# Nanobody variants against a Pseudomonas SHSP domain-containing protein

Target, an SHSP domain-containing protein from Pseudomonas: MFSGPDSDTRLRANTWSTSADGTEGCSSPVRDIRADSTSGNTIRFVAQGADHIPEHLSLIIDIASPSLADDAKREMIKATKRLSVRALGLSIPHKIDESILKGENVQLEMGSGVVTVIRTNRAQGAYQLTLTMQ

Starting nanobody, numbered sequentially rather than by an antibody scheme: QVQLQESGGGLVQAGDSLRLSCTTSGSILSVFTMGWFRQAPGEEREFGASISSRGRTNYADSVKGRFTISRDNAKNTVYLQMNSLKAEDTAVYYCAAKNVALSSDFRRPDYWGQGTQVTVSS

Structure prediction before any mutation:
């Protein structure tokens, strides 16, 4: 079972399972970007699918402190590169890095798959970025 | 930020058909479970139909067999074909989207459209 980007990112997913709402997949623990947790910015890995086959691999950062977002975005870029090599066997184009740094939506075809970055705004300037490979 | 825009609502007679459309901002539809909720006057918003990123559909019992949800990712559009309309189908219909990374639980969508009115007269 695919368990995440790699051990350097500390985003190892738990055991593949099906939740009560029918969601089948696995996820890493939520990891604070800063060791002292002062920013509240976090990263996590999620895999979802069906019939024990992963269909979507995602990295998610939650930005509680927008002024400190650069660390989280760079960690997402690092994890994305590791995940892309392990999952797709491909290098991620710079356009994806740029979209993560800008906090903007993008969708890009890569081989037979698609990489998508989605920004979801929250209250008081907070937001989430979700990168999904499928 | 994702934006959803419904279209295709209007006034029709009982027994008629109507097709609703929902378009997403940008070319990003492929990562969403999409669906439709509706809210009749004085009622709570209720689930109508959903379609997963892979095309799996679910319907509320009240519309099963009469409504068909479909998606065209190339056009960033989701459709709700509503056949054999009844007066009780009168409602504001809302497009909704759920990012697949977050869960498959469409009871709590991440994004909502503004709604489009469907009125079915006898």
């Amino acid at each position: 079972m695919f368990s995440g980007p790699d051990s350097d990112t500390r985003l190892r997913a738990n055991t593949w399972s099906t939740s009560a709402d029918g969601t089948e997949g696995c996820s890493s623990p939520v990891r604070d970007i800063r060791a002292d947790s002062t920013s509240g910015n976090t990263i996590r890995f999620v895999a979802q699918g069906a019939d024990h086959i992963p269909e979507h691999l995602s990295l998610i950062i939650d930005i509680a402190s927008p002024s400190l977002a650069d660390d989280a975005k760079r960690e997402m870029i690092k994890a994305t590169k590791r995940l892309s090599v392990r999952a797709l066997g491909l290098s991620i184009p710079h356009k994806i890095d740029e979209s993560i740094l800008k906090g903007e939506n993008v969708q890009l075809e890569m081989g037979s798959g698609v990489v998508t970055v989605i920004r979801t705004n929250r209250a008081q300037g907070a937001y989430q970025l979700t990168l999904t490979m499928q | 930020q994702v934006q959803l825009q419904e279209s295709g609502g209007g006034l029709v007679q009982a027994g008629d058909s109507l097709r609703l459309s929902c378009t997403t901002s940008g070319s990003i539809l492929s990562v969403f479970t999409m669906g439709w909720f509706r809210q009749a006057p004085g009622e709570e918003r209720e689930f109508g139909a959903s379609i997963s990123s892979r095309g799996r559909t679910n319907y509320a019992d009240s519309v099963k067999g009469r409504f068909t949800i479909s998606r065209d990712n190339a056009k960033n559009t989701v459709y709700l074909q509503m056949n054999s309309l009844k007066a009780e189908d009168t409602a504001v219909y809302y497009c909704a989207a759920k990012n697949v990374a977050l869960s498959s639980d469409f009871r709590r969508p991440d994004y909502w459209g503004q709604g489009t009115q469907v009125t079915v007269s006898s």

All structures were computed, and the effect of each swap was judged from the modelled interface rather than measured.

1. Phe32 to Leu in CDR1 was combined with Arg107 to Gly in CDR3. Predicted affinity decreased sharply relative to the parent, the starting design. Phe32 had rested against target Ile118, while Arg107 had no consistent partner. The variant could not be placed reliably on the target. A smaller side chain at 32 or a looser CDR3 could have been responsible.

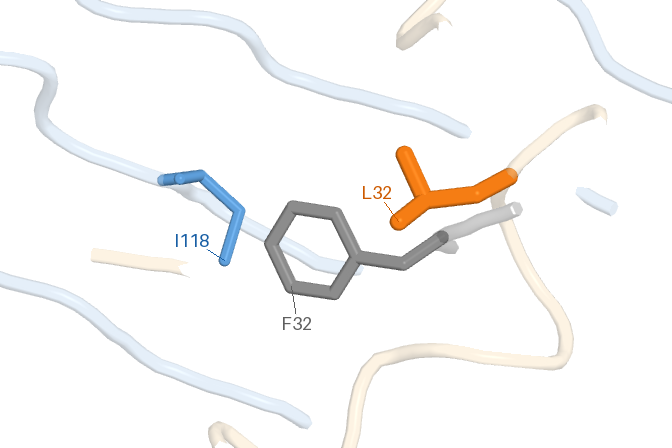
Phe32 to Leu beside target Ile118, with the old side chain gray, the new one orange and target residues blue. Each close-up shows one of several predicted models, with close polar atoms joined by dashes; the text counts only contacts that most of the models share.

2. Ser52 to Thr, in CDR2, decreased predicted affinity. Ser52 had made no persistent contact with the target, and the variant had no dependable pose. The contacts did not explain the loss, and the parent was kept.

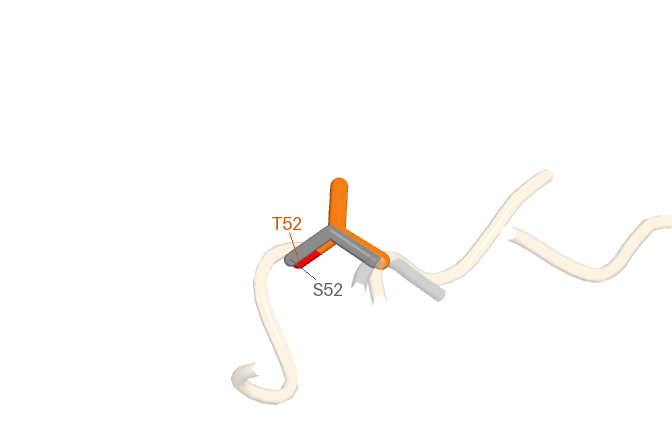
Ser52 to Thr, with no target residue near enough to draw.

3. This variant changed each CDR: Val31 to Ile, Ser53 to Leu and Ser104 to Glu. Predicted affinity decreased. In the parent, Val31 lay against target Thr116, Ile118 and Thr132, Ser53 hydrogen-bonded to target His56, and Ser104 hydrogen-bonded to target Thr23. The variant's placement was uncertain. Losing either serine hydroxyl might have mattered, but no swap could be singled out.

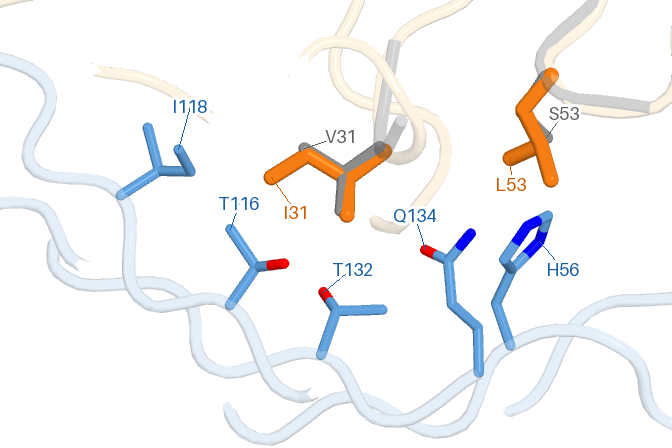
Val31 to Ile and Ser53 to Leu, laid onto the parent's pose near target His56, Thr116, Ile118 and Thr132.

4. With Leu102 to Asn in CDR3, predicted affinity increased. The leucine had only grazed target Arg44, Gln48, Ile60 and Gln128, whereas the asparagine hydrogen-bonded to Gln128. An amide probably suited this mostly polar patch better. CDR1 also adjusted: Ser27 met target Ile118, Ile28 met target Gln107, and the Ser30 backbone bonded to target His56. Binder Gln1 lost its contacts with target Asn121, and Ser27 its backbone bond to target Gln107. This variant became the parent.

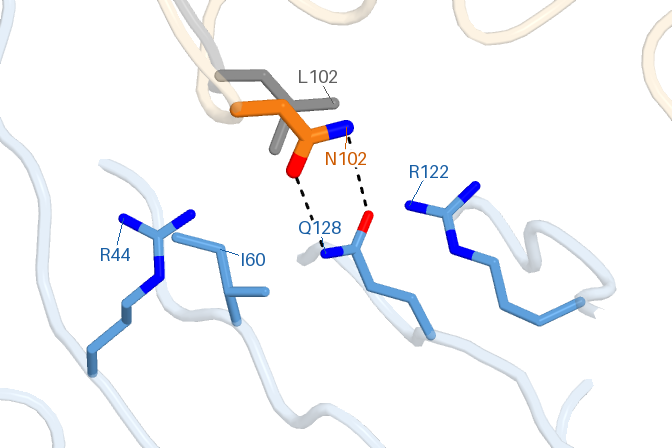
Leu102 to Asn among target Arg44, Ile60, Arg122 and Gln128.

5. Ser53 to Thr in CDR2, with Asn99 to Leu and Arg108 to Asp in CDR3, increased predicted affinity. Ser53 had only skimmed target His56 in this parent, and threonine sat against it. Leu99 kept the asparagine's contact with target Thr130 and also reached Ile118. Position 108 had no regular partner before or after. Better nonpolar packing was a plausible cause, though no swap was isolated. All three were carried forward.

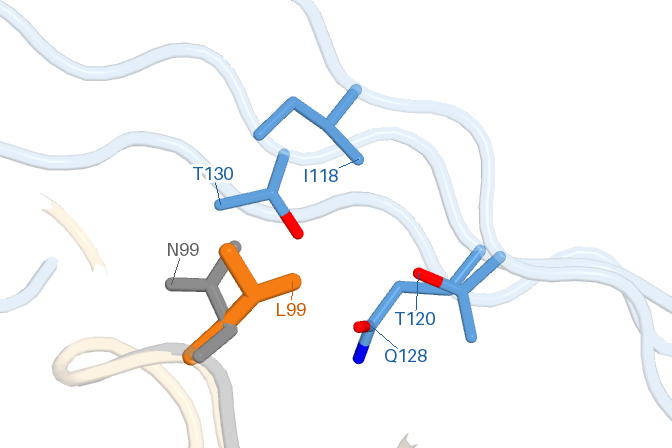
Asn99 to Leu near target Ile118, Thr120, Gln128 and Thr130.

6. Two CDR3 charges were removed by Asp105 to Asn and Asp110 to Asn, and predicted affinity decreased. Position 105 stayed at the fringe of target Asp21. Asp110 had lightly touched target Thr120 and Arg122, but Asn110 brushed only Thr120. A weaker attraction to the arginine may have contributed. Both aspartates stayed.

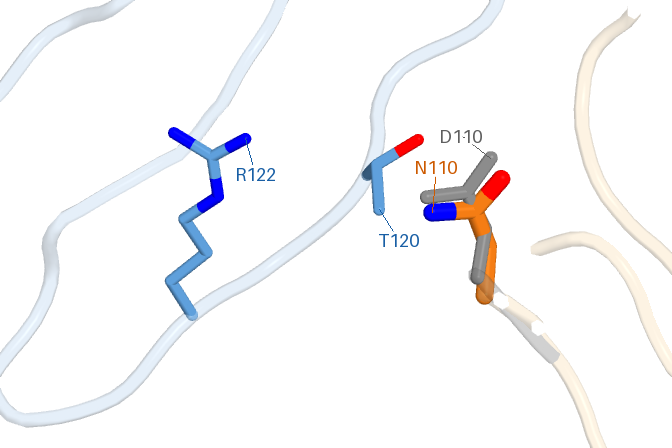
Asp110 to Asn beside target Thr120 and Arg122.

7. A large decrease in predicted affinity followed Val31 to Ser in CDR1. The valine had leaned on target Thr132, and the serine instead hydrogen-bonded to target Thr116. Binder Arg54 also lost contact with target Ala50. The new bond apparently could not replace nonpolar bulk against the target's strands, so the swap was dropped.

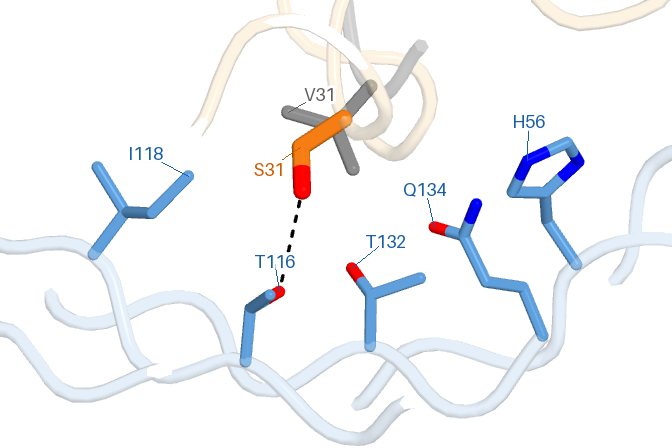
Val31 to Ser near target His56, Thr116, Ile118 and Thr132.

8. Ser30 to Phe, also in CDR1, decreased predicted affinity. Serine had hydrogen-bonded to target Gln134 and, through its backbone, to target His56. The phenyl ring lay across target Val114, Thr116 and Gln134 but both bonds were gone, suggesting that they were worth more than the added packing. Ser30 was retained.

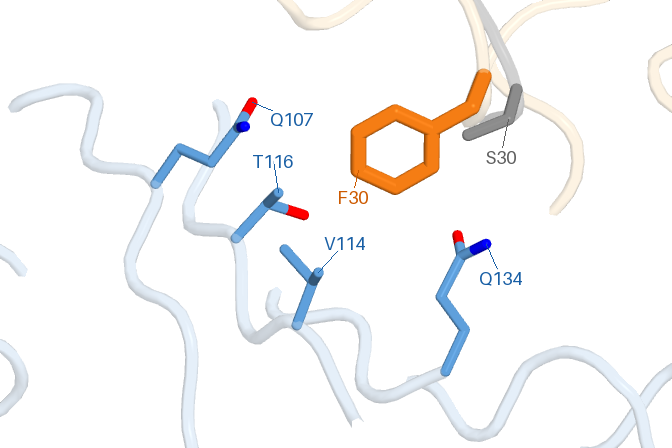
Ser30 to Phe beside target Gln107, Val114, Thr116 and Gln134.

9. Ser30 to Gly and Phe32 to Tyr in CDR1 were joined by Arg56 to Leu in CDR2. Predicted affinity decreased steeply. The parent's Ser30 had bonded to target His56 and Gln134, Phe32 had just reached target Ile118, and Arg56 had bonded to the backbone of target Asp21. No trustworthy pose emerged. Glycine and leucine cannot make side-chain hydrogen bonds, which may have accounted for part of the loss.

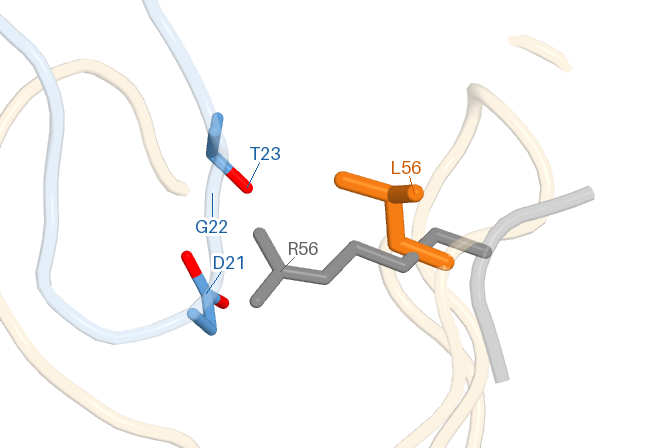
Arg56 to Leu near target Asp21, Gly22 and Thr23.

10. The next variant carried Thr53 to Asn and Arg56 to Trp in CDR2, plus Val100 to Asn in CDR3. Again, predicted affinity decreased greatly. Thr53 and Val100 had both pressed against target His56, the Val100 backbone had bonded to target Gln48, and Arg56 had bonded to the target Asp21 backbone. The new arrangement was unresolved. Making both of the histidine's packing partners more polar was one possible cause, and losing the arginine another.

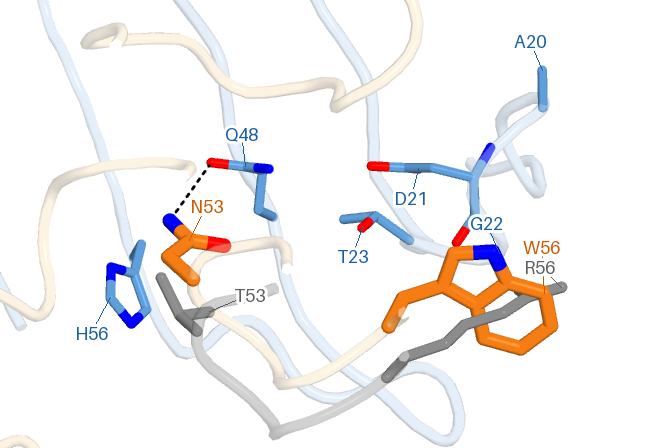
Arg56 to Trp and Thr53 to Asn near target Asp21, Thr23, Gln48 and His56.

11. Arg56 to Asp in CDR2, with Val100 to Ser and Ala101 to Asp in CDR3, produced a large decrease in predicted affinity. The nanobody adopted a different pose. Position 56 lost its bond to the target Asp21 backbone, position 100 left target Gln48 and His56, and position 101 left target Arg44 and Ile60. Instead, the Ser100 backbone bonded to target Arg82, and Asp101 formed salt bridges with target Lys78 and Arg82. These new pairings evidently did not make up for the original interface.

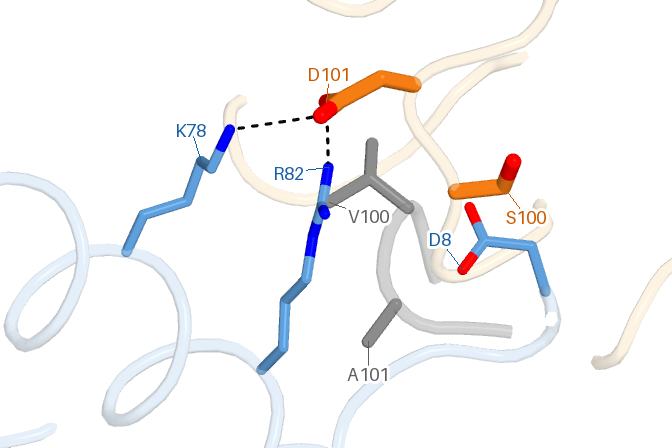
Ala101 to Asp and Val100 to Ser near target Asp8, Lys78 and Arg82, with the parent laid onto the new pose.

12. Within CDR3, Leu99 to Glu, Val100 to Ser and Asp105 to Tyr together decreased predicted affinity sharply. Leu99 had covered target Ile118 and Thr130, Val100 had engaged target Gln48 and His56, and Asp105 had been marginally close to target Asp21. The variant found no convincing position. Trading two nonpolar contact residues for a charge and a hydroxyl was a likely, but unisolated, cause.

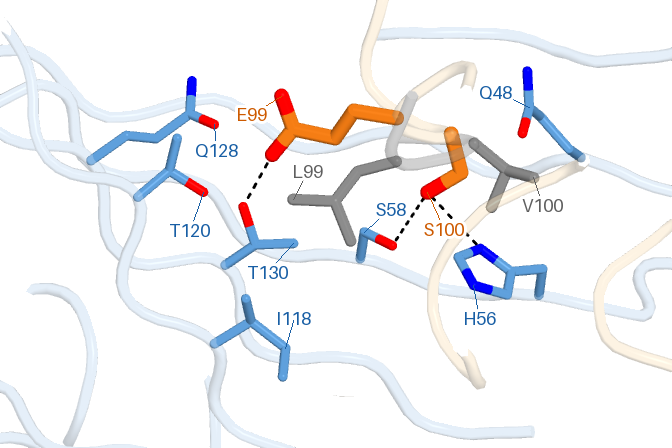
Leu99 to Glu and Val100 to Ser near target Gln48, His56, Ile118 and Thr130.

13. Ala101 to Asp was then tried alone in CDR3, and predicted affinity decreased greatly. Alanine had fitted against target Ile60, with its backbone bonded to target Arg44. Aspartate kept neither interaction and made only glancing contact with target Arg44, Val46 and Gln48. Despite the nearby arginine, this spot seemed to need a small, uncharged residue. The parent from variant 5 still stood.

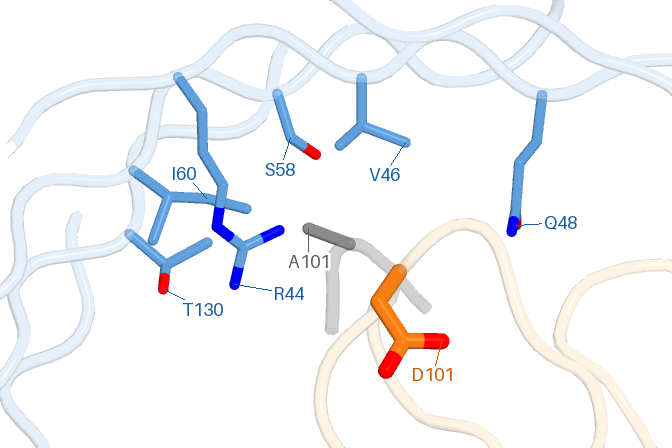
Ala101 to Asp among target Arg44, Val46, Gln48 and Ile60.

14. Thr33 to Val, in CDR1, increased predicted affinity. Neither residue contacted the target consistently, although binder Arg56 gained a hydrogen bond to the backbone of target Gly22. Valine has nearly the shape of threonine without the hydroxyl, so it may have acted indirectly on the loops. The contacts gave no firmer explanation. This variant became the parent.

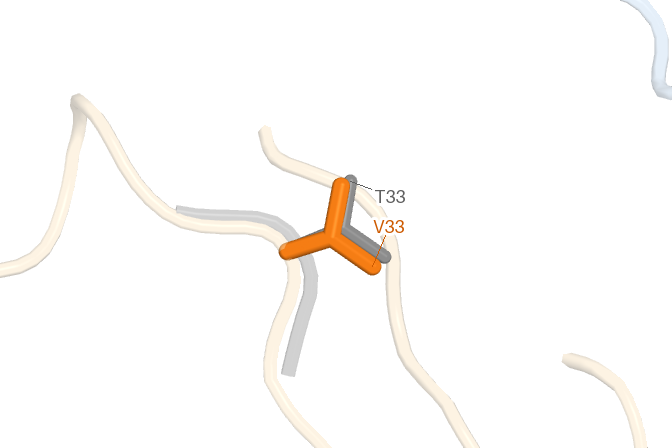
Thr33 to Val, with no target residue within drawing range.

15. Val31 to Ile in CDR1 was paired with Ser103 to Gly in CDR3, giving an increase in predicted affinity. Isoleucine kept the contact with target Thr132 and extended to Thr116, while position 103 remained without a stable partner. Binder Ser104 gained a hydrogen bond to target Thr23, and binder Val2 met target Ile118 as Ser27 left it. Fuller packing or a freer CDR3 backbone could have helped. Ile31 had also appeared in variant 3, so that loss probably reflected its companion swaps or the earlier parent. Both swaps were kept.

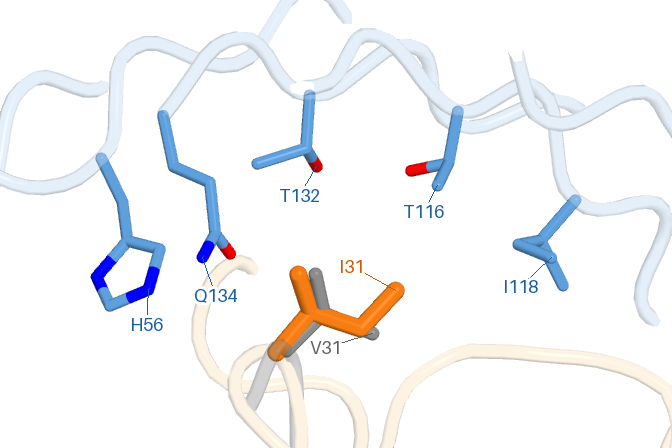
Val31 to Ile near target His56, Thr116, Ile118 and Thr132.

16. For Ser30 to Lys in CDR1 with Leu99 to Val in CDR3, predicted affinity decreased sharply. Lysine lost the serine's bonds and merely skirted target His56, Val114 and Gln134. The shorter Val99 kept target Thr130 but no longer reached Ile118. Binder Val2 also left target Ile118, and Ile28 lost target Val114 and its backbone bond to Gln107. New contacts from binder Ile31 to target Ile118 and binder Arg54 to target Glu55 apparently did not compensate.

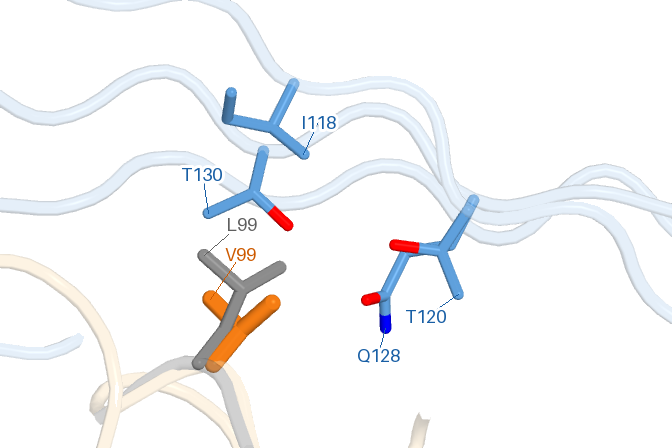
Leu99 to Val near target Ile118, Thr120, Gln128 and Thr130.

Variant 15 was the best overall, with a confidently modelled interface and a large increase in predicted affinity over the start. It carried Val31 to Ile, Thr33 to Val, Ser53 to Thr, Asn99 to Leu, Leu102 to Asn, Ser103 to Gly and Arg108 to Asp.

Final nanobody: QVQLQESGGGLVQAGDSLRLSCTTSGSILSIFVMGWFRQAPGEEREFGASISTRGRTNYADSVKGRFTISRDNAKNTVYLQMNSLKAEDTAVYYCAAKLVANGSDFRDPDYWGQGTQVTVSS

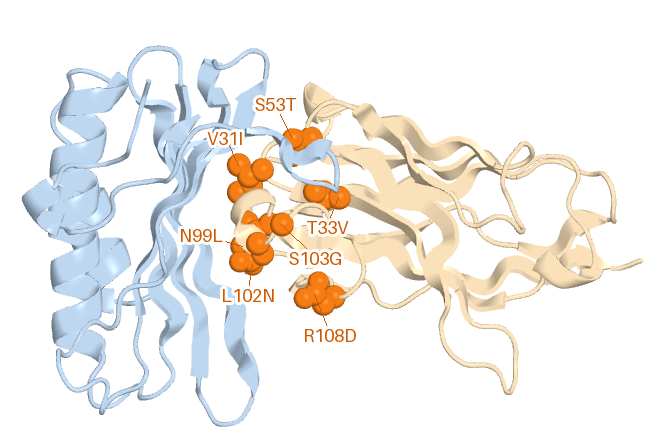
The final complex, with the target pale blue, the nanobody pale orange and side chains that differ from the start as orange spheres.

The predictions favored nonpolar coverage of the target's strands. In the final model, binder Ile28 and Ile31 covered target Val114, Thr116 and Thr132, Leu99 spanned target Ile118 and Thr130, and Thr53 and Val100 met target His56. The small Ala101 fitted against target Ile60, and Val33 was preferred to threonine without touching the target.

Around this packing, the models favored matched polar partners: binder Ser30 with target His56 and Gln134, and Asn102 with target Arg44 and Gln128. Binder Ser104 and Tyr111 bonded to target Thr23 and Thr120, respectively, and salt bridges joined binder Arg54 to target Glu55 and binder Asp110 to target Arg122, though none of these four was tested alone.

The clearest things to avoid, judging by single swaps, were serine at binder position 31, aspartate at 101, phenylalanine at 30 and threonine at 52. The predictions also disfavored variants that replaced the binder's Phe32, Arg56, Leu99 or Val100, or neutralized Asp110, but only alongside other swaps.